Scientist: Let's put both chains on the table first. The target is subunit C of NADH-quinone oxidoreductase from a member of the Halobacteroidaceae, possibly one domain of it, and the binder is an 85-residue minibinder.
Target: MEVELLKDQITDSSLEVKPDDLIQVMKILKSDSELAFNYLSNLTAVDYEDYFEVVYHLTSLKYKNLLEVRVRIDYQDPTITSVVDIWSSADWQEREVYDLFGINFSNHPNLKRILLTEDFVGHPLRKDYEM
Starting binder: MIKEKDLKKIYKAHEKAVKARAKLVEGGLFDDEEVREAYVKAAVKFLKLLYKHGLNLWNKPMTGKPISYEDFVKLVNKELEEKAQ

Folding the sequences together gives this model.
Amino acid sequence: MEVELLKDQITDSSLEVKPDDLIQVMKILKSDSELAFNYLSNLTAVDYEDYFEVVYHLTSLKYKNLLEVRVRIDYQDPTITSVVDIWSSADWQEREVYDLFGINFSNHPNLKRILLTEDFVGHPLRKDYEM
Amino acid sequence: MIKEKDLKKIYKAHEKAVKARAKLVEGGLFDDEEVREAYVKAAVKFLKLLYKHGLNLWNKPMTGKPISYEDFVKLVNKELEEKAQ
Repeated sequence: MEVELLKDQITDSSLEVKPDDLIQVMKILKSDSELAFNYLSNLTAVDYEDYFEVVYHLTSLKYKNLLEVRVRIDYQDPTITSVVDIWSSADWQEREVYDLFGINFSNHPNLKRILLTEDFVGHPLRKDYEM
Repeated sequence: MIKEKDLKKIYKAHEKAVKARAKLVEGGLFDDEEVREAYVKAAVKFLKLLYKHGLNLWNKPMTGKPISYEDFVKLVNKELEEKAQ
């Protein structure tokens, strides 16, 4: 992916990225000298009922810039590649999202519940979660 | 349109969830069962209020300190405008 094409896709400090492009894009966002998004400040998800949207909030401390990265993933098999190798703060945040929404982060070194007990059934922040 | 009374109720739940999450994360209290349970309970309450009012605002500022009520209302209004398209 060309860096200038990526910069043209950013609208209103937001960027939608396809799952297959995520790791390449995130590496560029961190390492490109004009982008330099060196800090992952937030990682969460939105349940749209027929798909999930995984949302990353990135900060460039060098330029004082904020960027929202959004990725749509399948609801029935919700899987996305871990970014823990790019920002270590993703480790526990991916576990939080896994725990509460049931989204799998492939290649995460230790993807286990961090808030709910191991024997808890379900993911309470899903819209289809039964009380 | 969401009534002012309901916006304040949603905001109170948001504020509680953000403060509970900050206690876990910034306080380093992931080993404390009561702190974990308080956060999960607050997060579920906030999210259910959002869903009751047709909002999906969960992806917005849950880090650090709660944003102001005025900024929260701006986020709500932005989401409602986007859905009207």

Colleague: One caution covers everything we say: these binders exist only as computed models, nobody has made or tested one, and every effect on binding is a prediction.

Scientist: What does the site look like?

Colleague: On the target, a helix offers Trp92, Glu96, Leu100 and Phe101. Nearby loops add a greasy stretch, Ile114 to Leu116, then Pro124 to Lys127. Strands supply Asn42, Thr44, Val46, His57, Glu68 and Arg70. In the starting model, the binder's helix 1 faces Trp92 and Glu96, its helix 2 runs along the loops, and its loop from Asn56 to Thr63 reaches the strands.

Scientist: Start in helix 2, where the binder's Leu47 packs against the target's Leu125. How does glutamine in place of Leu47 look for binding?

Colleague: Promising: binding is predicted to improve, so this candidate becomes the parent sequence. Gln47 still packs on Leu125 and also hydrogen-bonds to its backbone. Elsewhere, the backbone of the binder's Trp58 gains a hydrogen bond to Thr44. Probably the polar side chain helps by satisfying exposed backbone without giving up the packing.

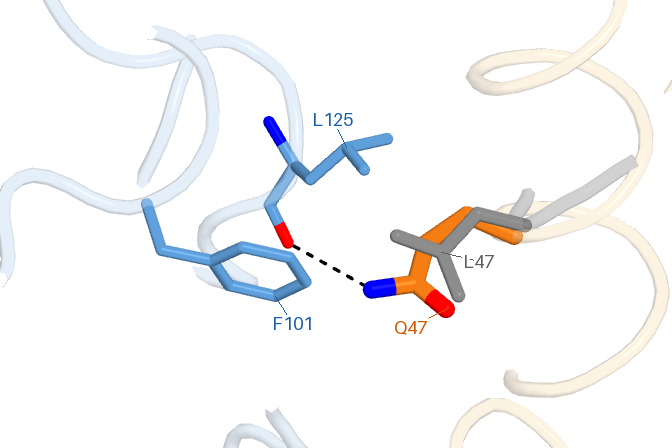
Glutamine in place of Leu47, near target residues Phe101 and Leu125; the old side chain is gray, the new one orange and the target blue. The close-ups each come from a single predicted structure, whose polar contacts are dashed; the discussion ignores those that don't recur across predictions.

Scientist: In helix 1, Leu24 only grazes the target's Leu115. Does the variant with aspartate in place of Leu24 bind more tightly than the parent sequence?

Colleague: No, less tightly, by the prediction, so Leu24 stays. Asp24 makes the same glancing contact, and the binder's Leu29 even picks up packing on Trp92. The contacts don't account for the loss. One plausible inference is that a negative charge suits this greasy neighborhood less well than leucine does.

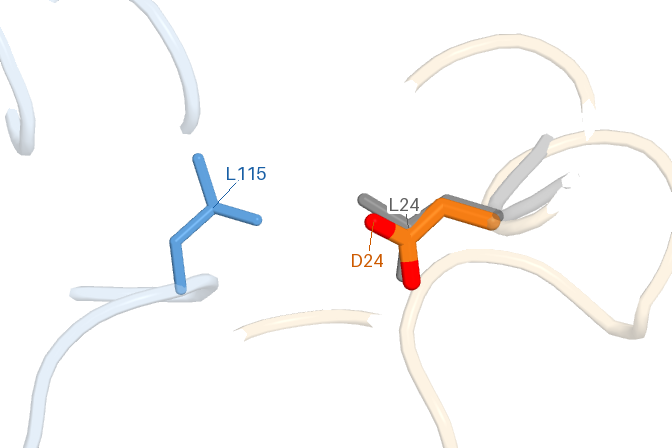
Aspartate in place of Leu24, with the target's Leu115.

Scientist: Val40 sits mid-helix 2, packed on the target's Leu115 and Leu116. If phenylalanine in place of Val40 were adopted, would it be worth keeping?

Colleague: No, binding is expected to decline sharply with it, and the parent sequence stands. Phe40 holds on to Leu116 but trades Leu115 for Pro124. Nearby, Tyr39, Val44 and Tyr51 gain contacts, while Trp58 loses its backbone hydrogen bond to Thr44 and Pro61 its packing on Asn42. The likely problem is size: the large ring seems to fit poorly where valine sits snugly.

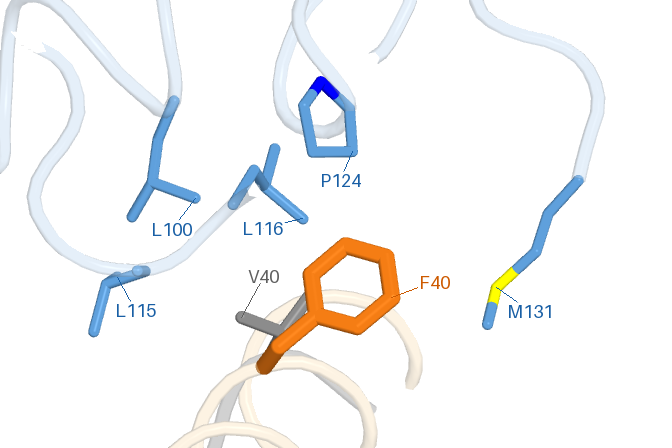
Phenylalanine in place of Val40, among target residues Leu100, Leu115, Leu116, Pro124 and Met131.

Scientist: Next, a pair: tyrosine in place of His14 and alanine in place of Pro61. His14, in helix 1, has no steady contact with the target. Pro61, in the loop, packs on Asn42 and His57. Could the two swaps together boost binding?

Colleague: Yes, they likely do, according to the model, and both are carried forward. Neither new residue touches the target steadily, so the direct contacts don't explain the gain. Around them, Tyr51 now hydrogen-bonds to the backbone of Leu125, and Asn56 to the backbone of Asp47. In exchange, Asn56 gives up packing on Val46 and Tyr48, and Trp58 its backbone bond to Thr44. Since the swaps come together, neither can claim the credit.

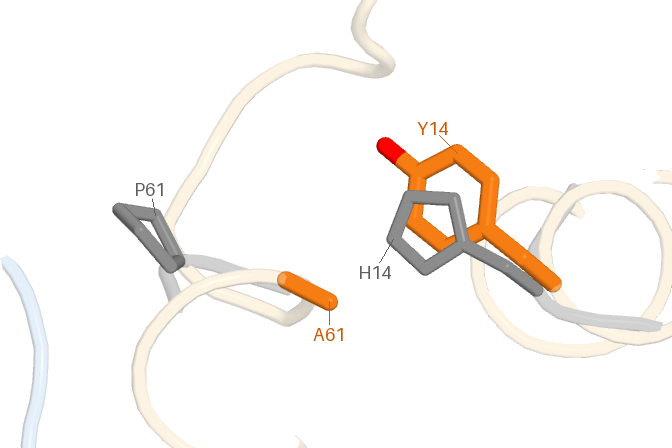
Tyrosine in place of His14 and alanine in place of Pro61, with the old binder laid onto the new pose and no target residue close enough to be drawn.

Scientist: Another pair, in the same loop: tryptophan in place of Asn56 and glutamine in place of Met62. Asn56 now hydrogen-bonds to the backbone of Asp47, and Met62 merely brushes Asn42. How does that candidate look?

Colleague: Poor; predicted binding deteriorates, and both swaps are dropped. Trp56 packs on Tyr48 but no longer makes the bond to Asp47, and Gln62 has no steady contact. Trp58 also loses its hydrogen bond to Thr44, and Asn59 its packing on Val46, though Ala43 gains packing on Leu125. Perhaps tryptophan is simply too bulky for this polar spot, but the pairing leaves each swap's share unknown.

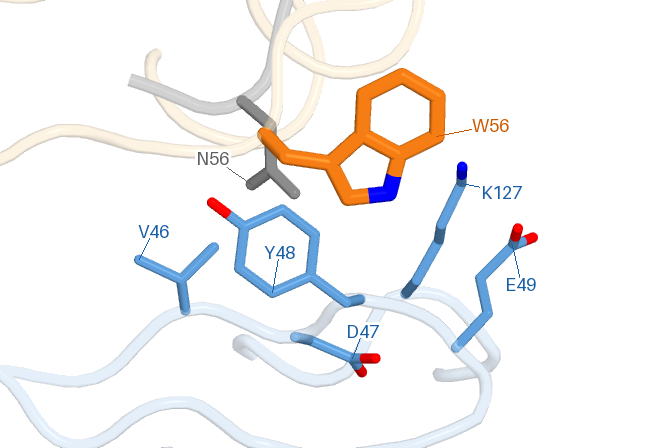
Tryptophan in place of Asn56, near target residues Val46, Asp47, Tyr48, Glu49 and Lys127.

Scientist: Thr63, farther along the loop, lies lightly against Asn42 and His57. Does glutamine in place of Thr63 bind more tightly than the parent sequence?

Colleague: No, less tightly, the prediction says, so threonine remains. That is surprising, because Gln63 packs on both Asn42 and His57 and adds a hydrogen bond to His57. The contacts don't explain the result. It is a useful reminder that a longer list of contacts need not mean a better predicted binder.

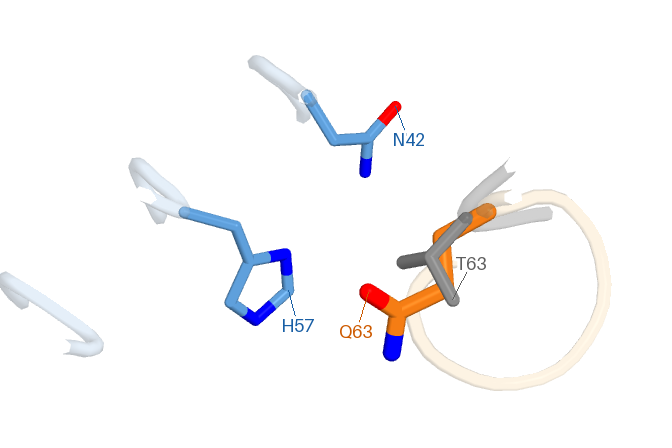
Glutamine in place of Thr63, with the target's Asn42 and His57.

Scientist: Back to helix 1. Arg21 packs on Trp92 and forms a salt bridge with Glu96. Would leucine in place of Arg21 be worth keeping?

Colleague: No, binding is modelled as falling a long way, and arginine stays. Leu21 hardly reaches Glu96, and its packing on Trp92 is gone. In the loop, Trp58 gains packing on Thr44 and the backbone of Met62 a hydrogen bond to Asn42, while Asn56 loses its bond to Asp47. The likely reason is charge: leucine can't pair with the negative Glu96.

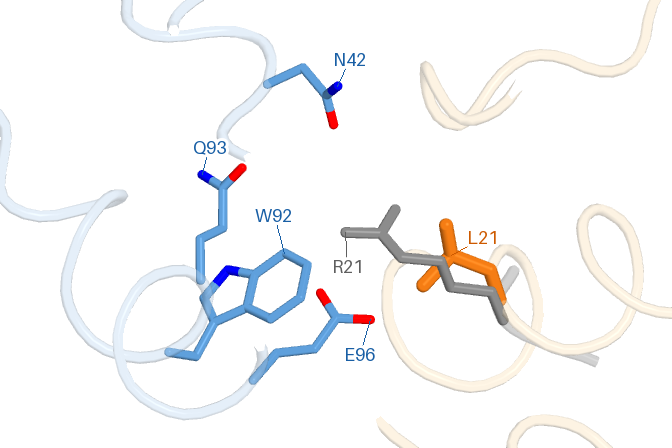
Leucine in place of Arg21, with target residues Asn42, Trp92, Gln93 and Glu96.

Scientist: Helix 2 has an arginine as well. Arg36 packs on Leu115 and hydrogen-bonds to its backbone. Could tyrosine in place of Arg36 boost binding?

Colleague: No, it likely reduces binding, and by a large margin in the prediction, so the parent sequence is unchanged. The model can't place this candidate on the target with any assurance, which leaves no new contacts to read. My inference is that tyrosine, uncharged and aromatic, is a poor stand-in for arginine's long, charged side chain here.

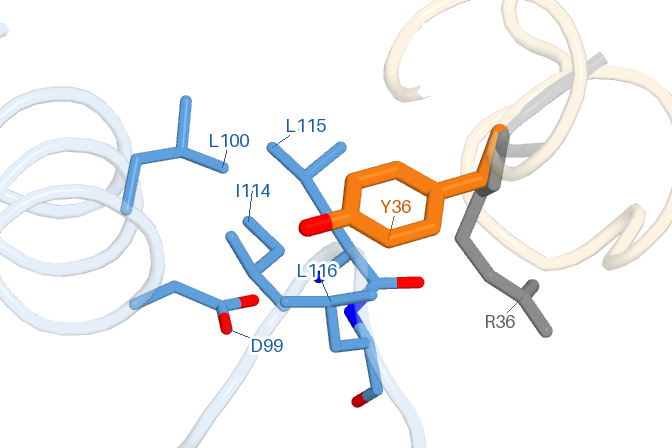
Tyrosine in place of Arg36, laid onto the earlier design's pose, with target residues Asp99, Leu100, Ile114, Leu115 and Leu116.

Scientist: Tyr51, farther down helix 2, packs on Lys127 and hydrogen-bonds to the backbone of Leu125. How does glutamine in place of Tyr51 look?

Colleague: Unfavorable: binding is predicted to weaken, and tyrosine is kept. Gln51 still packs on Lys127, but its hydrogen bond moves to that residue's backbone. Asn56 changes partners too, leaving Asp47 for Tyr48 and Lys127, and Asn59 gains packing on Val55. With so much polar contact remaining, the missing aromatic ring is the likeliest cost.

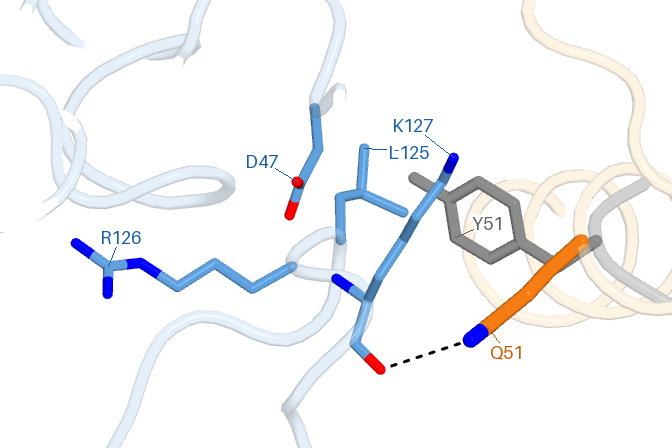
Glutamine in place of Tyr51, near target residues Asp47, Leu125, Arg126 and Lys127.

Scientist: Phe30, in the loop between the first two helices, packs on Trp92 and Ile114. Does tryptophan in place of Phe30 give tighter binding than the parent sequence?

Colleague: No, just as tight, as far as the prediction can tell, so the swap isn't taken up. Trp30 packs on the same two residues. One large aromatic side chain seems to do the other's job.

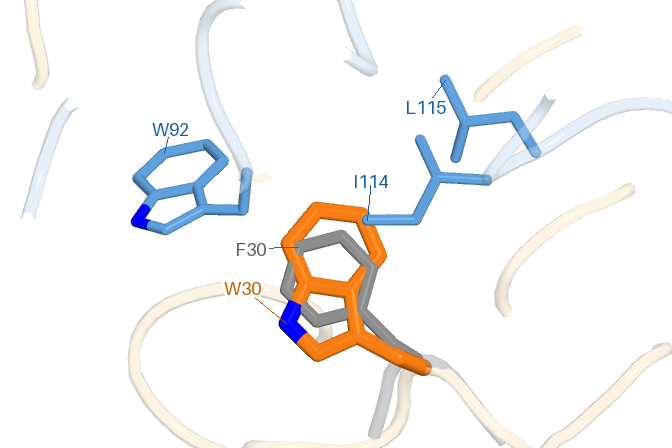
Tryptophan in place of Phe30, with target residues Trp92, Ile114 and Leu115.

Scientist: Val44, in helix 2, packs on Pro124 and Met131. If isoleucine in place of Val44 were adopted, would it be worth keeping?

Colleague: Not especially; predicted binding barely changes, and valine stays. Ile44 keeps its packing on Pro124 but not on Met131. The two side chains are close in size and equally greasy, which probably explains the flat result.

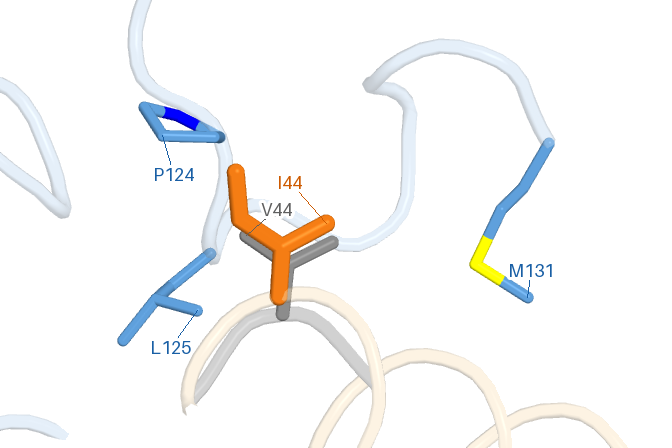
Isoleucine in place of Val44, with target residues Pro124, Leu125 and Met131.

Scientist: Now two swaps on helix 2: leucine in place of Lys48 and arginine in place of Tyr51. Lys48 hydrogen-bonds to the backbone of Tyr129, and Tyr51 has the contacts you described. Could the pair boost binding?

Colleague: No, the pair likely cuts it heavily, on the model's account, and neither swap is kept. Leu48 packs on Met131 in place of the bond to Tyr129. Arg51 packs on Lys127 and hydrogen-bonds to the backbone of Arg126. In the loop, Asn59 gains packing on Val55, and the backbone of Met62 a bond to Asn42. Arginine lacks tyrosine's ring and brings positive charge beside Lys127, a likely handicap, but the loss can't be divided between the two swaps.

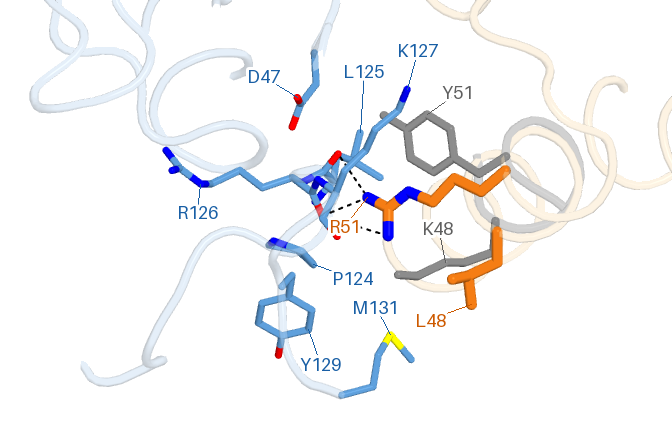
Leucine in place of Lys48 and arginine in place of Tyr51, near target residues Asp47, Pro124, Leu125, Arg126, Lys127, Tyr129 and Met131.

Scientist: Return to Arg21, with its salt bridge to Glu96 and packing on Trp92. How does glycine in place of Arg21 look for binding?

Colleague: Poor; binding is expected to drop severely, so Arg21 remains. The model finds no dependable placement for this candidate, so there are no new contacts to compare. Glycine, like leucine before it, has no positive charge to offer Glu96, and that shared lack is the likely reason both do badly.

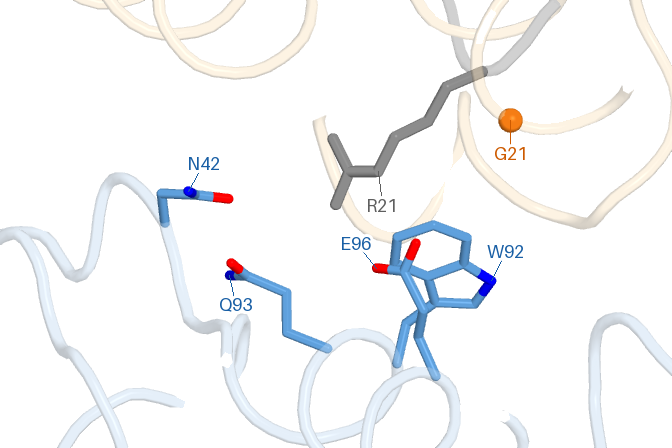
Glycine in place of Arg21, with target residues Asn42, Trp92, Gln93 and Glu96.

Scientist: Another pair in helix 2: aspartate in place of Tyr39, and leucine in place of Gln47, which restores the original residue there. Tyr39 hydrogen-bonds to Glu96 and packs on Leu115; Gln47 packs on Leu125. Does this variant bind more tightly than the parent sequence?

Colleague: No, far less tightly, in the prediction, and both swaps are rejected. Again the binder's placement is too uncertain to read contacts from. Aspartate would bring negative charge toward Glu96, a likely source of repulsion. Returning to leucine at 47 may contribute as well, but this candidate can't separate the two.

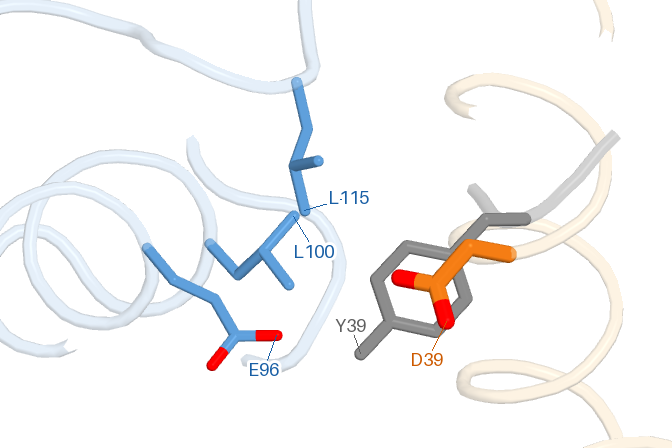
Aspartate in place of Tyr39, with target residues Glu96, Leu100 and Leu115.

Scientist: In the loop, Asn59 packs on Val46. Would aspartate in place of Asn59 be worth keeping?

Colleague: Yes, binding is predicted to improve with it, and it joins the parent sequence. Asp59 packs on Val46 and Val55 and forms a salt bridge with Arg70, although it also sits near the like-charged Glu68. Trp58 gains packing on Thr44, and the backbone of Met62 a hydrogen bond to Asn42. The attraction to Arg70 probably outweighs the repulsion from Glu68.

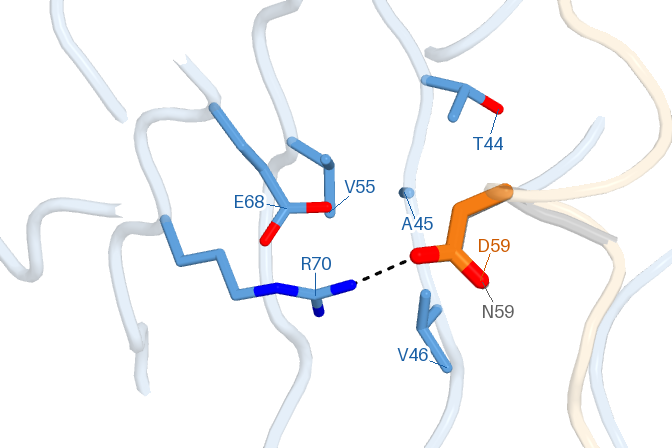
Aspartate in place of Asn59, among target residues Thr44, Ala45, Val46, Val55, Glu68 and Arg70.

Scientist: Val44 again, which in this parent sequence packs on Pro124. Could alanine in place of Val44 boost binding?

Colleague: No, binding likely stays level, so valine is retained. Ala44 only skims Pro124 and Leu125, while Tyr39 gains packing on Leu100 and Gln47 a hydrogen bond to the backbone of Leu125. Together with the isoleucine result, this suggests that the exact size of a small greasy residue matters little here.

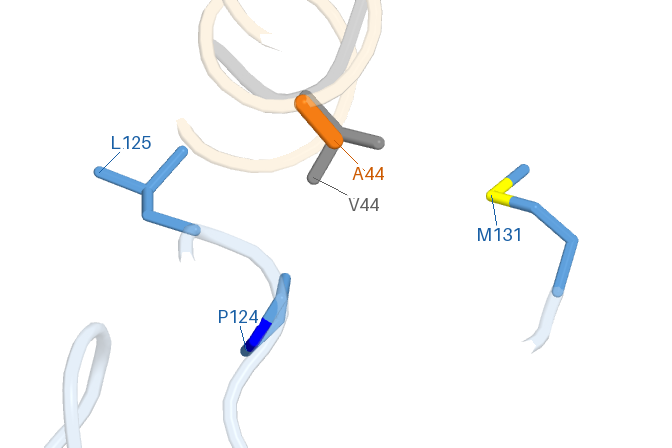
Alanine in place of Val44, with target residues Pro124, Leu125 and Met131.

Scientist: Val25, in helix 1, packs on Trp92. How does tyrosine in place of Val25 look?

Colleague: Unremarkable, with predicted binding unchanged, and the swap is left out. Yet the contacts look richer: Tyr25 packs on Trp92, Gln93 and Glu96, and hydrogen-bonds to Glu96 and to the backbone of Trp92. Tyr39 and Gln47 gain contacts too. Arg21, however, loses its packing on Trp92, which may offset some of the gain.

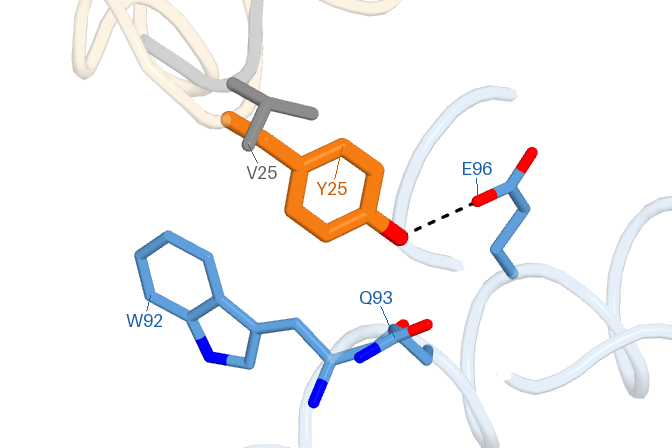
Tyrosine in place of Val25, with target residues Trp92, Gln93 and Glu96.

Scientist: Lys60, in the loop, sits close to Arg70, positive beside positive. Does arginine in place of Lys60 bind more tightly than the parent sequence?

Colleague: No, just as tightly, by the prediction, so lysine stays. Arg60 sits beside Arg70 in the same way, and Lys48 gains packing on Met131. The swap keeps the charge, so the awkward pairing remains, which fits the level result.

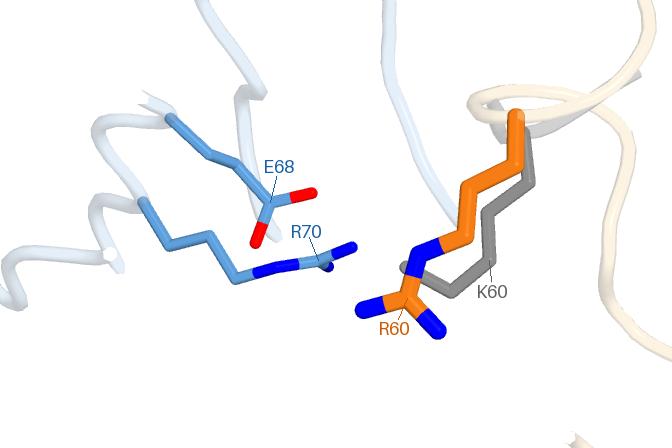
Arginine in place of Lys60, with target residues Glu68 and Arg70.

Scientist: Which sequence stands as the best overall?

Colleague: The one with Tyr14, Gln47, Asp59 and Ala61. It is predicted to bind far better than the starting design, and its modelled interface is a confident one.
Best binder: MIKEKDLKKIYKAYEKAVKARAKLVEGGLFDDEEVREAYVKAAVKFQKLLYKHGLNLWDKAMTGKPISYEDFVKLVNKELEEKAQ

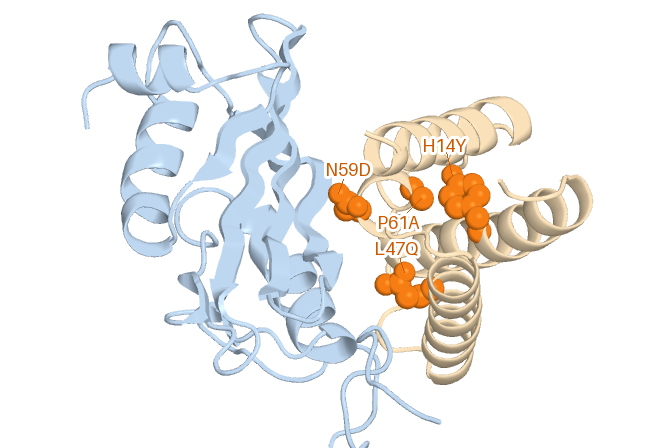
The whole final complex, with the target in pale blue, the binder in pale orange and the side chains that differ from the start as orange spheres.

Scientist: So what does this target want from a binder?

Colleague: The predictions favor a positive charge at 21, facing Glu96; both uncharged replacements fare very badly. They also favor arginine at 36, against Leu115, though only tyrosine is tried in its place. Near Trp92, position 30 accepts either large aromatic, and 25 accepts valine or tyrosine.

Scientist: And along the rest of helix 2?

Colleague: Keep valine at 40, where a large ring is costly. Position 44 is forgiving among small greasy residues. Glutamine suits 47, beside Leu125, and tyrosine suits 51, beside Lys127. Tyrosine at 39 also looks worth keeping, though aspartate there is seen only alongside a second swap.

Scientist: The loop?

Colleague: Aspartate at 59, within reach of Arg70, is the clearest gain. Threonine at 63 is preferred to glutamine, for reasons the contacts don't show. Asparagine at 56 seems the safer choice, again judged only from a paired swap. Trp58 reaches Thr44, Phe101 and Leu125, but no replacement is tried.

Scientist: What should a designer avoid?

Colleague: Removing the positive charge that meets Glu96, putting negative charge near it, and crowding position 40. Be wary, too, of judging a swap by its contacts alone: glutamine at 63 and tyrosine at 25 both add contacts without any predicted benefit.